# Shaping an antibody against the penicillinase repressor

A glutamate sits on a loop of a PVC-group penicillinase repressor, offering a binder both a negative charge and a backbone to hydrogen-bond with. Nearby helices add arginines and small hydrophobic side chains. This is the site our antibody Fv is modelled against.

Target sequence: MSDFSTLSRRERQIMEILYALDGATVMQVVAGLENAPTDNAVRRLLQILEEKGHVQRHKAGREFIYRPIQSRKRAGERALKRLLETFFEGALDKAFAVHLGSKDARITDAQLDRMMDLINEARQKGR

Starting antibody: VH: QVQLVQSGAEVKKPGSSVKVSCKASGGIYDSIAASWVRQAPGQGLEWMGWISTLYGKINYAQKFQGRVIITADESSNTAYMELNSLKSEDTAVYYCAKALVLRSDGDPPKYYPIMLIWGQGTMVTVSS VL: DIVLTQTPLSLPVSLGDQASISCRSSQSLVDSSGNNHLHWYLQKPGQSPKLLIYKVSVRYSGVPDRFSGSGSGTDFTLKISRVEAEDLGVYFCSQSLYAESITFGAGTKLELK

The predicted pose of the binder on its target:
Amino acid sequence: MSDFSTLSRRERQIMEILYALDGATVMQVVAGLENAPTDNAVRRLLQILEEKGHVQRHKAGREFIYRPIQSRKRAGERALKRLLETFFEGALDKAFAVHLGSKDARITDAQLDRMMDLINEARQKGR
Amino acid sequence: QVQLVQSGAEVKKPGSSVKVSCKASGGIYDSIAASWVRQAPGQGLEWMGWISTLYGKINYAQKFQGRVIITADESSNTAYMELNSLKSEDTAVYYCAKALVLRSDGDPPKYYPIMLIWGQGTMVTVSS
Amino acid sequence: DIVLTQTPLSLPVSLGDQASISCRSSQSLVDSSGNNHLHWYLQKPGQSPKLLIYKVSVRYSGVPDRFSGSGSGTDFTLKISRVEAEDLGVYFCSQSLYAESITFGAGTKLELK
Repeated sequence: MSDFSTLSRRERQIMEILYALDGATVMQVVAGLENAPTDNAVRRLLQILEEKGHVQRHKAGREFIYRPIQSRKRAGERALKRLLETFFEGALDKAFAVHLGSKDARITDAQLDRMMDLINEARQKGR
Repeated sequence: QVQLVQSGAEVKKPGSSVKVSCKASGGIYDSIAASWVRQAPGQGLEWMGWISTLYGKINYAQKFQGRVIITADESSNTAYMELNSLKSEDTAVYYCAKALVLRSDGDPPKYYPIMLIWGQGTMVTVSS
Repeated sequence: DIVLTQTPLSLPVSLGDQASISCRSSQSLVDSSGNNHLHWYLQKPGQSPKLLIYKVSVRYSGVPDRFSGSGSGTDFTLKISRVEAEDLGVYFCSQSLYAESITFGAGTKLELK
């Protein structure tokens, strides 16, 4: 897994374009760069990003579409949000109550302490 | 296939305010970039403002400066536009659009928003 | 504000015709790096606008290659090589050279003869 702190400036610019377009062709990436390198240079940069695990590609007709790979953190955030909306009316406390009341709950004292810290932080920030 | 779903139609009295929501779904999101455009009945398109949470930038059209507030909530992938002190001439369909925000290489950078995908529109009727 | 003037305002066509729509800007849309910030949208009756072409000539995803854009500076053209029924509606040009004053043309209605 990679994060954007290891990307060059040009690589970060390309990732921003890919997120905004929700996937792009090479020409769409070129059009989004102010002083774009050649088409082939952009293809090489997209290949580097693919090798680093930041993008994936698929063929759509005669062209490849490059899309960002969703990070593990964002996938977890989205899954949690969906779970809360689907089963708990968006109420995190209801989800906690079900889990803590489960006979299979395995929560350590350290985890409980961390949970309390997070709750206190949220109250300080107004949630 | 990104989709934008806006809140429902509203009927408002002059002097009141309206807040329209715009929720994005069906894509991969790190940040919100949204533009707001309105269209009065039988007329053309009028840009109101845009926001980018990635760049921390907000711009309002001069005509709406002081009356419009554009915000975004990244956790829900939702952008909002609030228009205050409503007048009958504010009767229009209000659209949100997901933006591609191009950034120049300079310092300070310049920004060039491009509206990509538009919501279905929200009719706001202002009548006494 | 930058004024965009579209011609013609109404363009009657037969299906299969070539169509050409002009957008003229009151000032140059070129940035300091030579890029032109002119975009084209289609609004079909009862629908929201849809992006066709951005930055003069780049087709948005899913837009057929019968749509093409050209031009620079103050003069821009959208062409449709063979008009289909789904292409009917109002076409708008738009500029985003200045992020604080985005503007649109008045529209060109593409309609059947």

Numbering runs sequentially along each chain rather than following an antibody scheme. All structures and binding outcomes here are computed, not measured. A script picks the swaps, and each trial is compared with the working design, the best one so far.

## Trial 1: heavy-chain G26K/K98F

Heavy-chain G26, in CDR-H1, grazes target D22, while K98, in CDR-H3, rests on target A20 and hydrogen-bonds to its backbone. Is the G26K/K98F version a better binder?

Result: No, it is predicted to be far poorer. It cannot be placed reliably on the target. Phenylalanine cannot replace lysine's hydrogen bond, though either swap could be responsible.

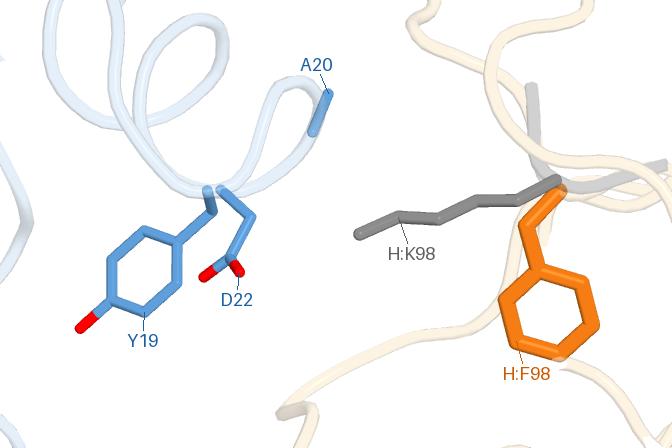
Heavy-chain K98F, overlaid on the earlier pose, with the old side chain gray, the new one orange, and target Y19, A20 and D22 blue. Dashes in these pictures mark polar contacts in a single prediction; the text goes by what most predictions agree on, which may be fewer bonds.

## Trial 2: heavy-chain S104I, light-chain S33N

Heavy-chain S104, in CDR-H3, brushes the loop glutamate, target E34. Light-chain S33, in CDR-L1, hydrogen-bonds to it. Is this variant stronger or weaker?

Result: Much weaker, by prediction. No dependable complex emerges. Isoleucine may crowd the loop, but its effect is not isolated.

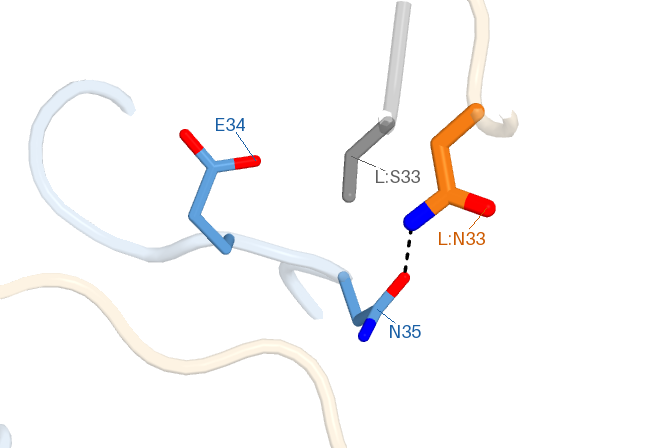
Light-chain S33N beside target E34 and N35.

## Trial 3: light-chain S32Y/Y54V

Light-chain S32, in CDR-L1, has no lasting contact, and framework Y54 skims target L21 and Q28. How does S32Y/Y54V change affinity?

Result: Predicted affinity falls sharply. The binding geometry becomes uncertain, leaving open whether adding one ring or removing the other matters more.

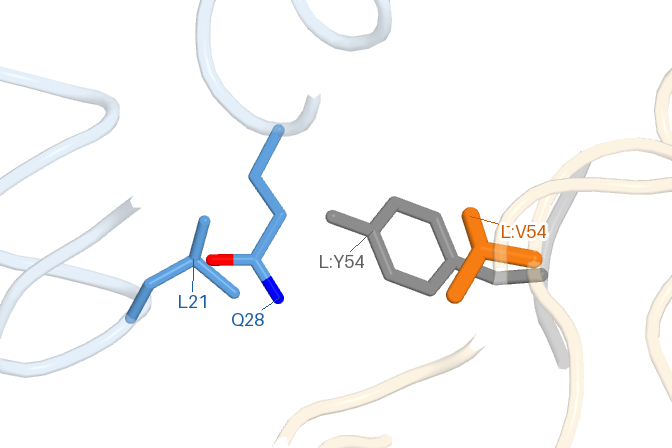
Light-chain Y54V, overlaid on the earlier pose, near target L21 and Q28.

## Trial 4: heavy-chain L102F

Heavy-chain L102, in CDR-H3, lies against target G32. Would L102F leave binding unaffected?

Result: No, modelled binding drops steeply, and no clear pose remains. Glycine lets a partner approach the backbone closely, and a rigid ring may not fit that space.

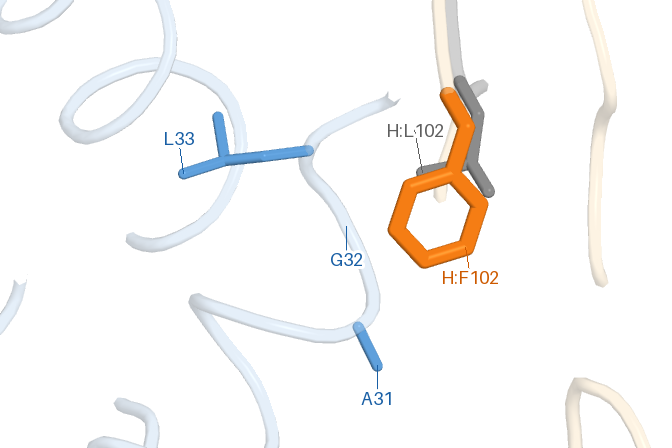
Heavy-chain L102F, overlaid on the earlier pose, near target A31, G32 and L33.

## Trial 5: light-chain Y60V

Light-chain Y60, in CDR-L2, makes only glancing contact with target L21 and Q28. Does Y60V make a better binder?

Result: No, the prediction is for a much worse one, with no trustworthy placement. Such faint contacts hardly explain the loss, although the ring might support its own loop.

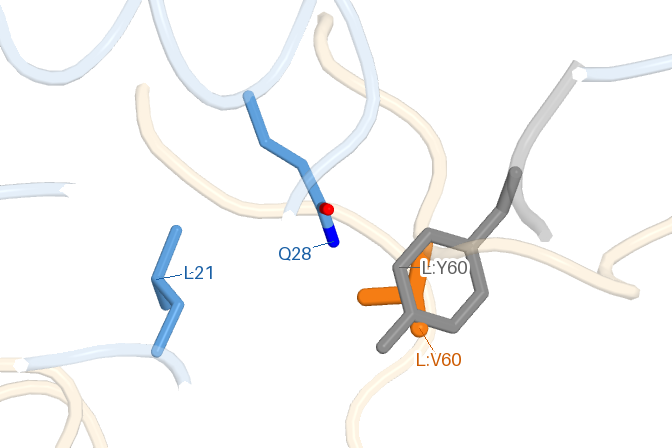
Light-chain Y60V with target L21 and Q28.

## Trial 6: heavy-chain R103H

Heavy-chain R103, in CDR-H3, has no consistent target partner. Would you regret ordering R103H?

Result: Probably, as computed binding gets worse. The pose is uncertain, and direct contacts offer no explanation. The starting antibody is still the working design.

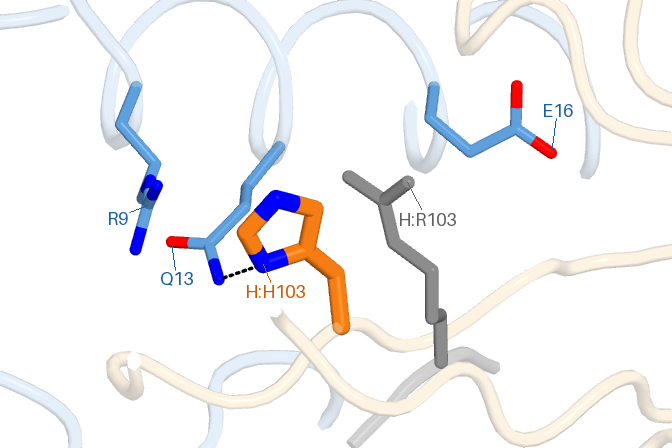
Heavy-chain R103H with target R9, Q13 and E16.

## Trial 7: heavy-chain D30N

Heavy-chain D30, in CDR-H1, leans on target Y19 and holds target R74 through a salt bridge and a backbone hydrogen bond. Is the D30N version a better binder?

Result: Yes, it is predicted to be better, and it becomes the working design. Asparagine keeps the Y19 contact and lets go of R74. The contacts do not explain the gain, but a neutral amide may be easier to bury than a carboxylate.

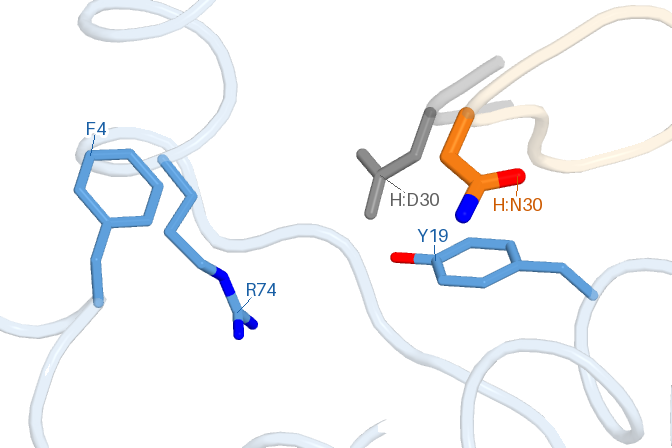
Heavy-chain D30N with target F4, Y19 and R74.

## Trial 8: heavy-chain L54F

Heavy-chain L54, in CDR-H2, sits against target E16. Is L54F stronger or weaker?

Result: Weaker in the model, so leucine stays. Phenylalanine still meets E16, but hydrogen bonds vanish between heavy-chain Y55 and target E16, and between light-chain R59 and target Q28. Heavy-chain D105 also trades target R9 for R10. The ring seems to shift the whole interface.

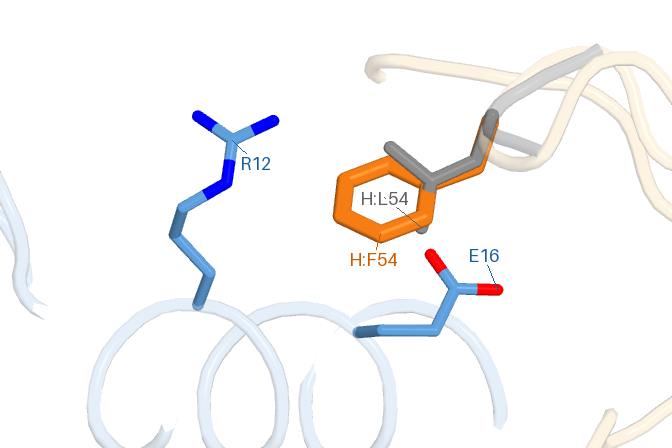
Heavy-chain L54F near target R12 and E16, with the old binder overlaid on the new pose.

## Trial 9: heavy-chain L102I, light-chain V58T

Heavy-chain L102 covers target G32, and light-chain V58, in CDR-L2, touches target A31. How do these swaps change affinity?

Result: They are expected to raise it, and both join the working design. Isoleucine extends its contact to target E34, and threonine to target Q28. Light-chain N35 and Y54 gain hydrogen bonds to the backbones of those residues, respectively. Reshaping without adding bulk probably improves the fit, though neither swap can claim the credit alone.

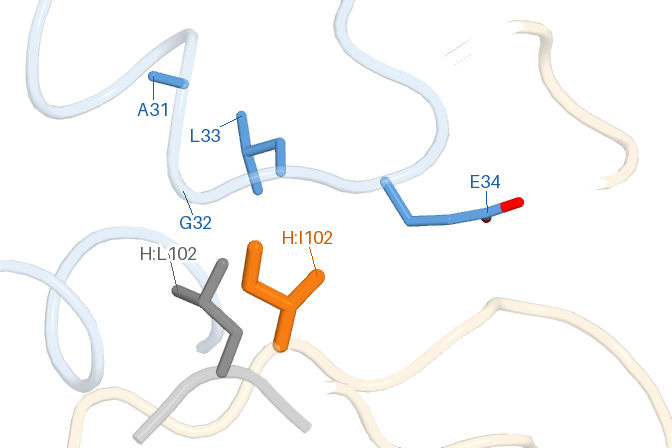
Heavy-chain L102I with target A31, G32, L33 and E34.

## Trial 10: heavy-chain Y112W, light-chain S32L

Heavy-chain Y112, in CDR-H3, and light-chain S32 now both just reach target E34. Would these swaps leave binding unaffected?

Result: Yes, predicted binding is essentially unaffected, and neither is kept. Tryptophan settles against E34, while leucine finds no stable partner. Extra contact apparently need not bring a gain.

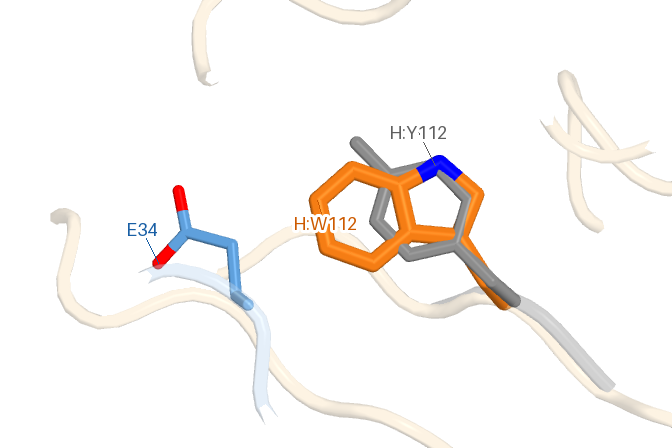
Heavy-chain Y112W beside target E34.

## Trial 11: heavy-chain Y29F, light-chain D31S

Heavy-chain Y29, in CDR-H1, makes a backbone hydrogen bond to target R78. Light-chain D31, in CDR-L1, lies close to target E34. Do these swaps make a better binder?

Result: Yes, according to the prediction, and both are carried forward. Serine hydrogen-bonds to E34, while phenylalanine only grazes R78. Heavy-chain D105 gains a salt bridge to target R10 and moves its backbone hydrogen bond from target E34 to N35. Heavy-chain K98 loses its bond to target A20. Relieving repulsion between neighbouring acids is a plausible cause, although D31S is not tested alone.

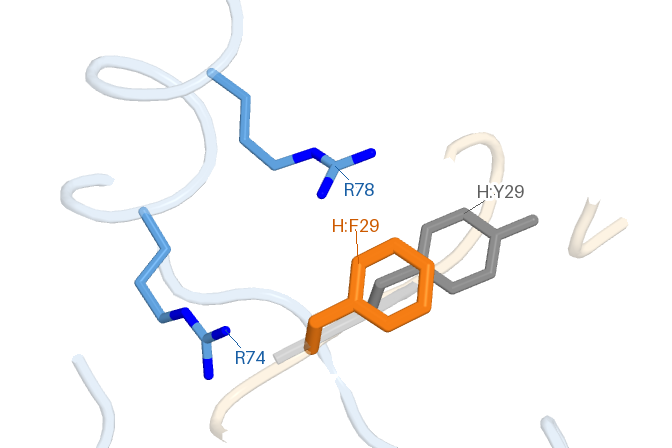
Heavy-chain Y29F with target R74 and R78.

## Trial 12: heavy-chain I28T, light-chain S33N

Heavy-chain I28, in CDR-H1, nestles against target Y19 and Q70. Light-chain S33 now hydrogen-bonds to target E34 and N35. Would you regret ordering this pair?

Result: Not really, since computed binding is about the same. The working design stands. Threonine keeps Y19 but loses Q70, and asparagine preserves serine's hydrogen bonds. That tolerance points toward heavy-chain S104I as the problem in trial 2, although the surroundings have since changed.

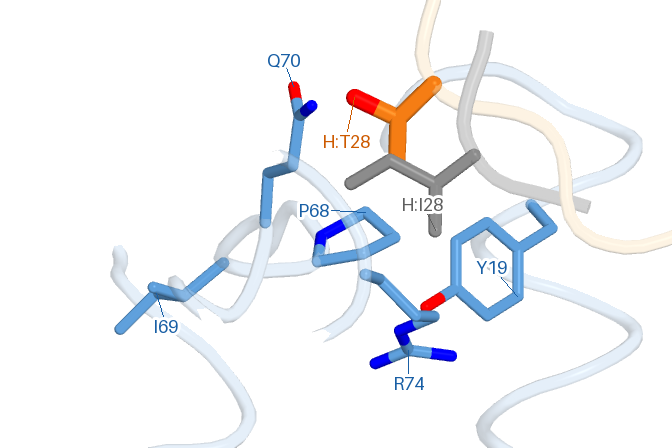
Heavy-chain I28T with target Y19, P68, I69, Q70 and R74.

## Trial 13: heavy-chain F29M/S31K

In CDR-H1, heavy-chain F29 lightly touches target R78, as heavy-chain S31 does target E16. Is the F29M/S31K version a better binder?

Result: No, it is modelled as on par and is set aside. Neither new side chain engages the target steadily, so lysine forms no lasting salt bridge with E16.

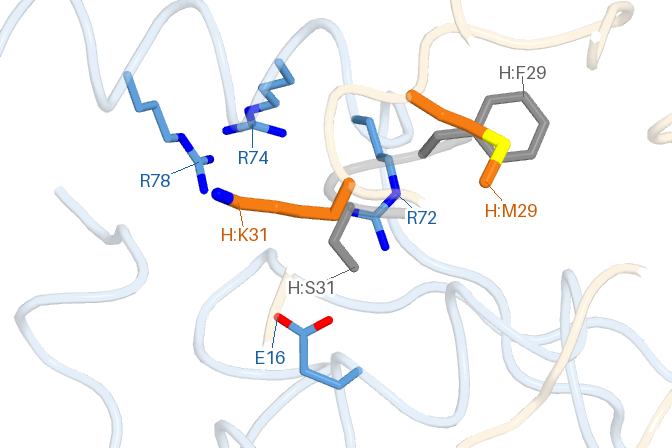
Heavy-chain F29M/S31K with target E16, R72, R74 and R78.

## Trial 14: heavy-chain K98R, light-chain S33H

Heavy-chain K98 now hydrogen-bonds to the backbone of target Y19 and rests on A20. Light-chain S33 bonds to target E34 and N35. Is this variant stronger or weaker?

Result: Neither, as predicted binding is about level, and the working design is unchanged. Arginine bonds to the backbones of target Y19 and A20. Histidine lies against both loop residues but bonds only to target N35. Each position seems to accept another hydrogen-bond donor.

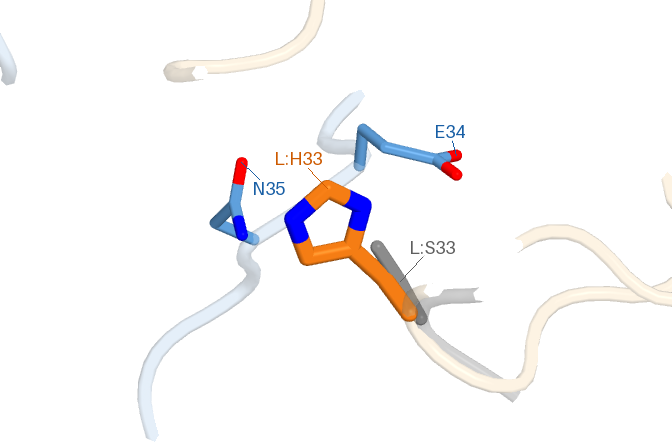
Light-chain S33H beside target E34 and N35.

## Trial 15: heavy-chain S104Y, light-chain T58D

Heavy-chain S104 sits against target E34, and light-chain T58 against target Q28 and A31. How do these swaps change affinity?

Result: Expected affinity is far lower, so both are dropped. Tyrosine contacts target E34 and N35, but neighbouring heavy-chain D105 loses its salt bridges to target R9 and R10. The new aspartate retains only a faint touch on A31. The ring may displace CDR-H3, the charge may suit A31's nonpolar surface poorly, or both.

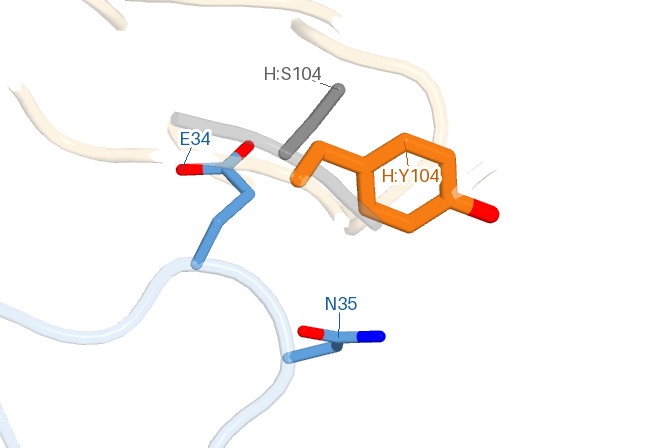
Heavy-chain S104Y beside target E34 and N35.

## Trial 16: heavy-chain G27T/L100R

Heavy-chain G27, in CDR-H1, skims target D22, while L100, in CDR-H3, presses on target I17 and A20. Would G27T/L100R leave binding unaffected?

Result: No, predicted binding drops greatly, and neither swap is kept. No convincing complex forms. Arginine probably fits poorly on that hydrophobic patch, though losing glycine's flexibility could also matter.

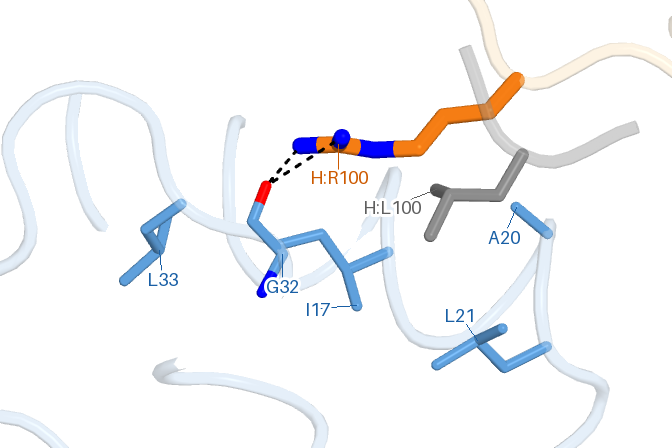
Heavy-chain L100R with target I17, A20, L21, G32 and L33.

## The design with heavy-chain Y29F/D30N/L102I and light-chain D31S/V58T

The best design overall comes from trial 11. It has a confidently modelled interface and is predicted to bind far better than the starting antibody.

Final sequence: VH: QVQLVQSGAEVKKPGSSVKVSCKASGGIFNSIAASWVRQAPGQGLEWMGWISTLYGKINYAQKFQGRVIITADESSNTAYMELNSLKSEDTAVYYCAKALVIRSDGDPPKYYPIMLIWGQGTMVTVSS VL: DIVLTQTPLSLPVSLGDQASISCRSSQSLVSSSGNNHLHWYLQKPGQSPKLLIYKVSTRYSGVPDRFSGSGSGTDFTLKISRVEAEDLGVYFCSQSLYAESITFGAGTKLELK

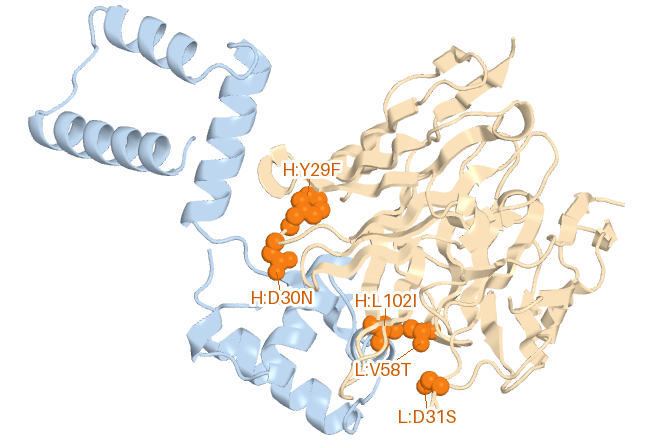
The final complex, with the target pale blue, the binder pale orange and side chains that differ from the start as orange spheres.

## What this target wants

Around target E34, the predictions favor neutral hydrogen-bond donors, supplied by light-chain S31, S33, N35 and H37. An acid fits instead at heavy-chain D105, facing target R9 and R10. At heavy-chain position 30, near target E16 and Y19, an amide is favored over an acid.

Target I17, A20, L21 and G32 are best met by the aliphatic heavy-chain L100, I102 and L116, with lysine or arginine at heavy-chain position 98 reaching the target backbone. Light-chain Y54, T58 and Y60 cover target L21, Q28 and A31.

The predictions argue against phenylalanine at heavy-chain positions 54 and 102, and against heavy-chain R103H and light-chain Y60V. With less certainty, because the swaps come in pairs, they also favor keeping heavy-chain position 104 small, light-chain position 54 aromatic, and heavy-chain position 100 and light-chain position 58 uncharged.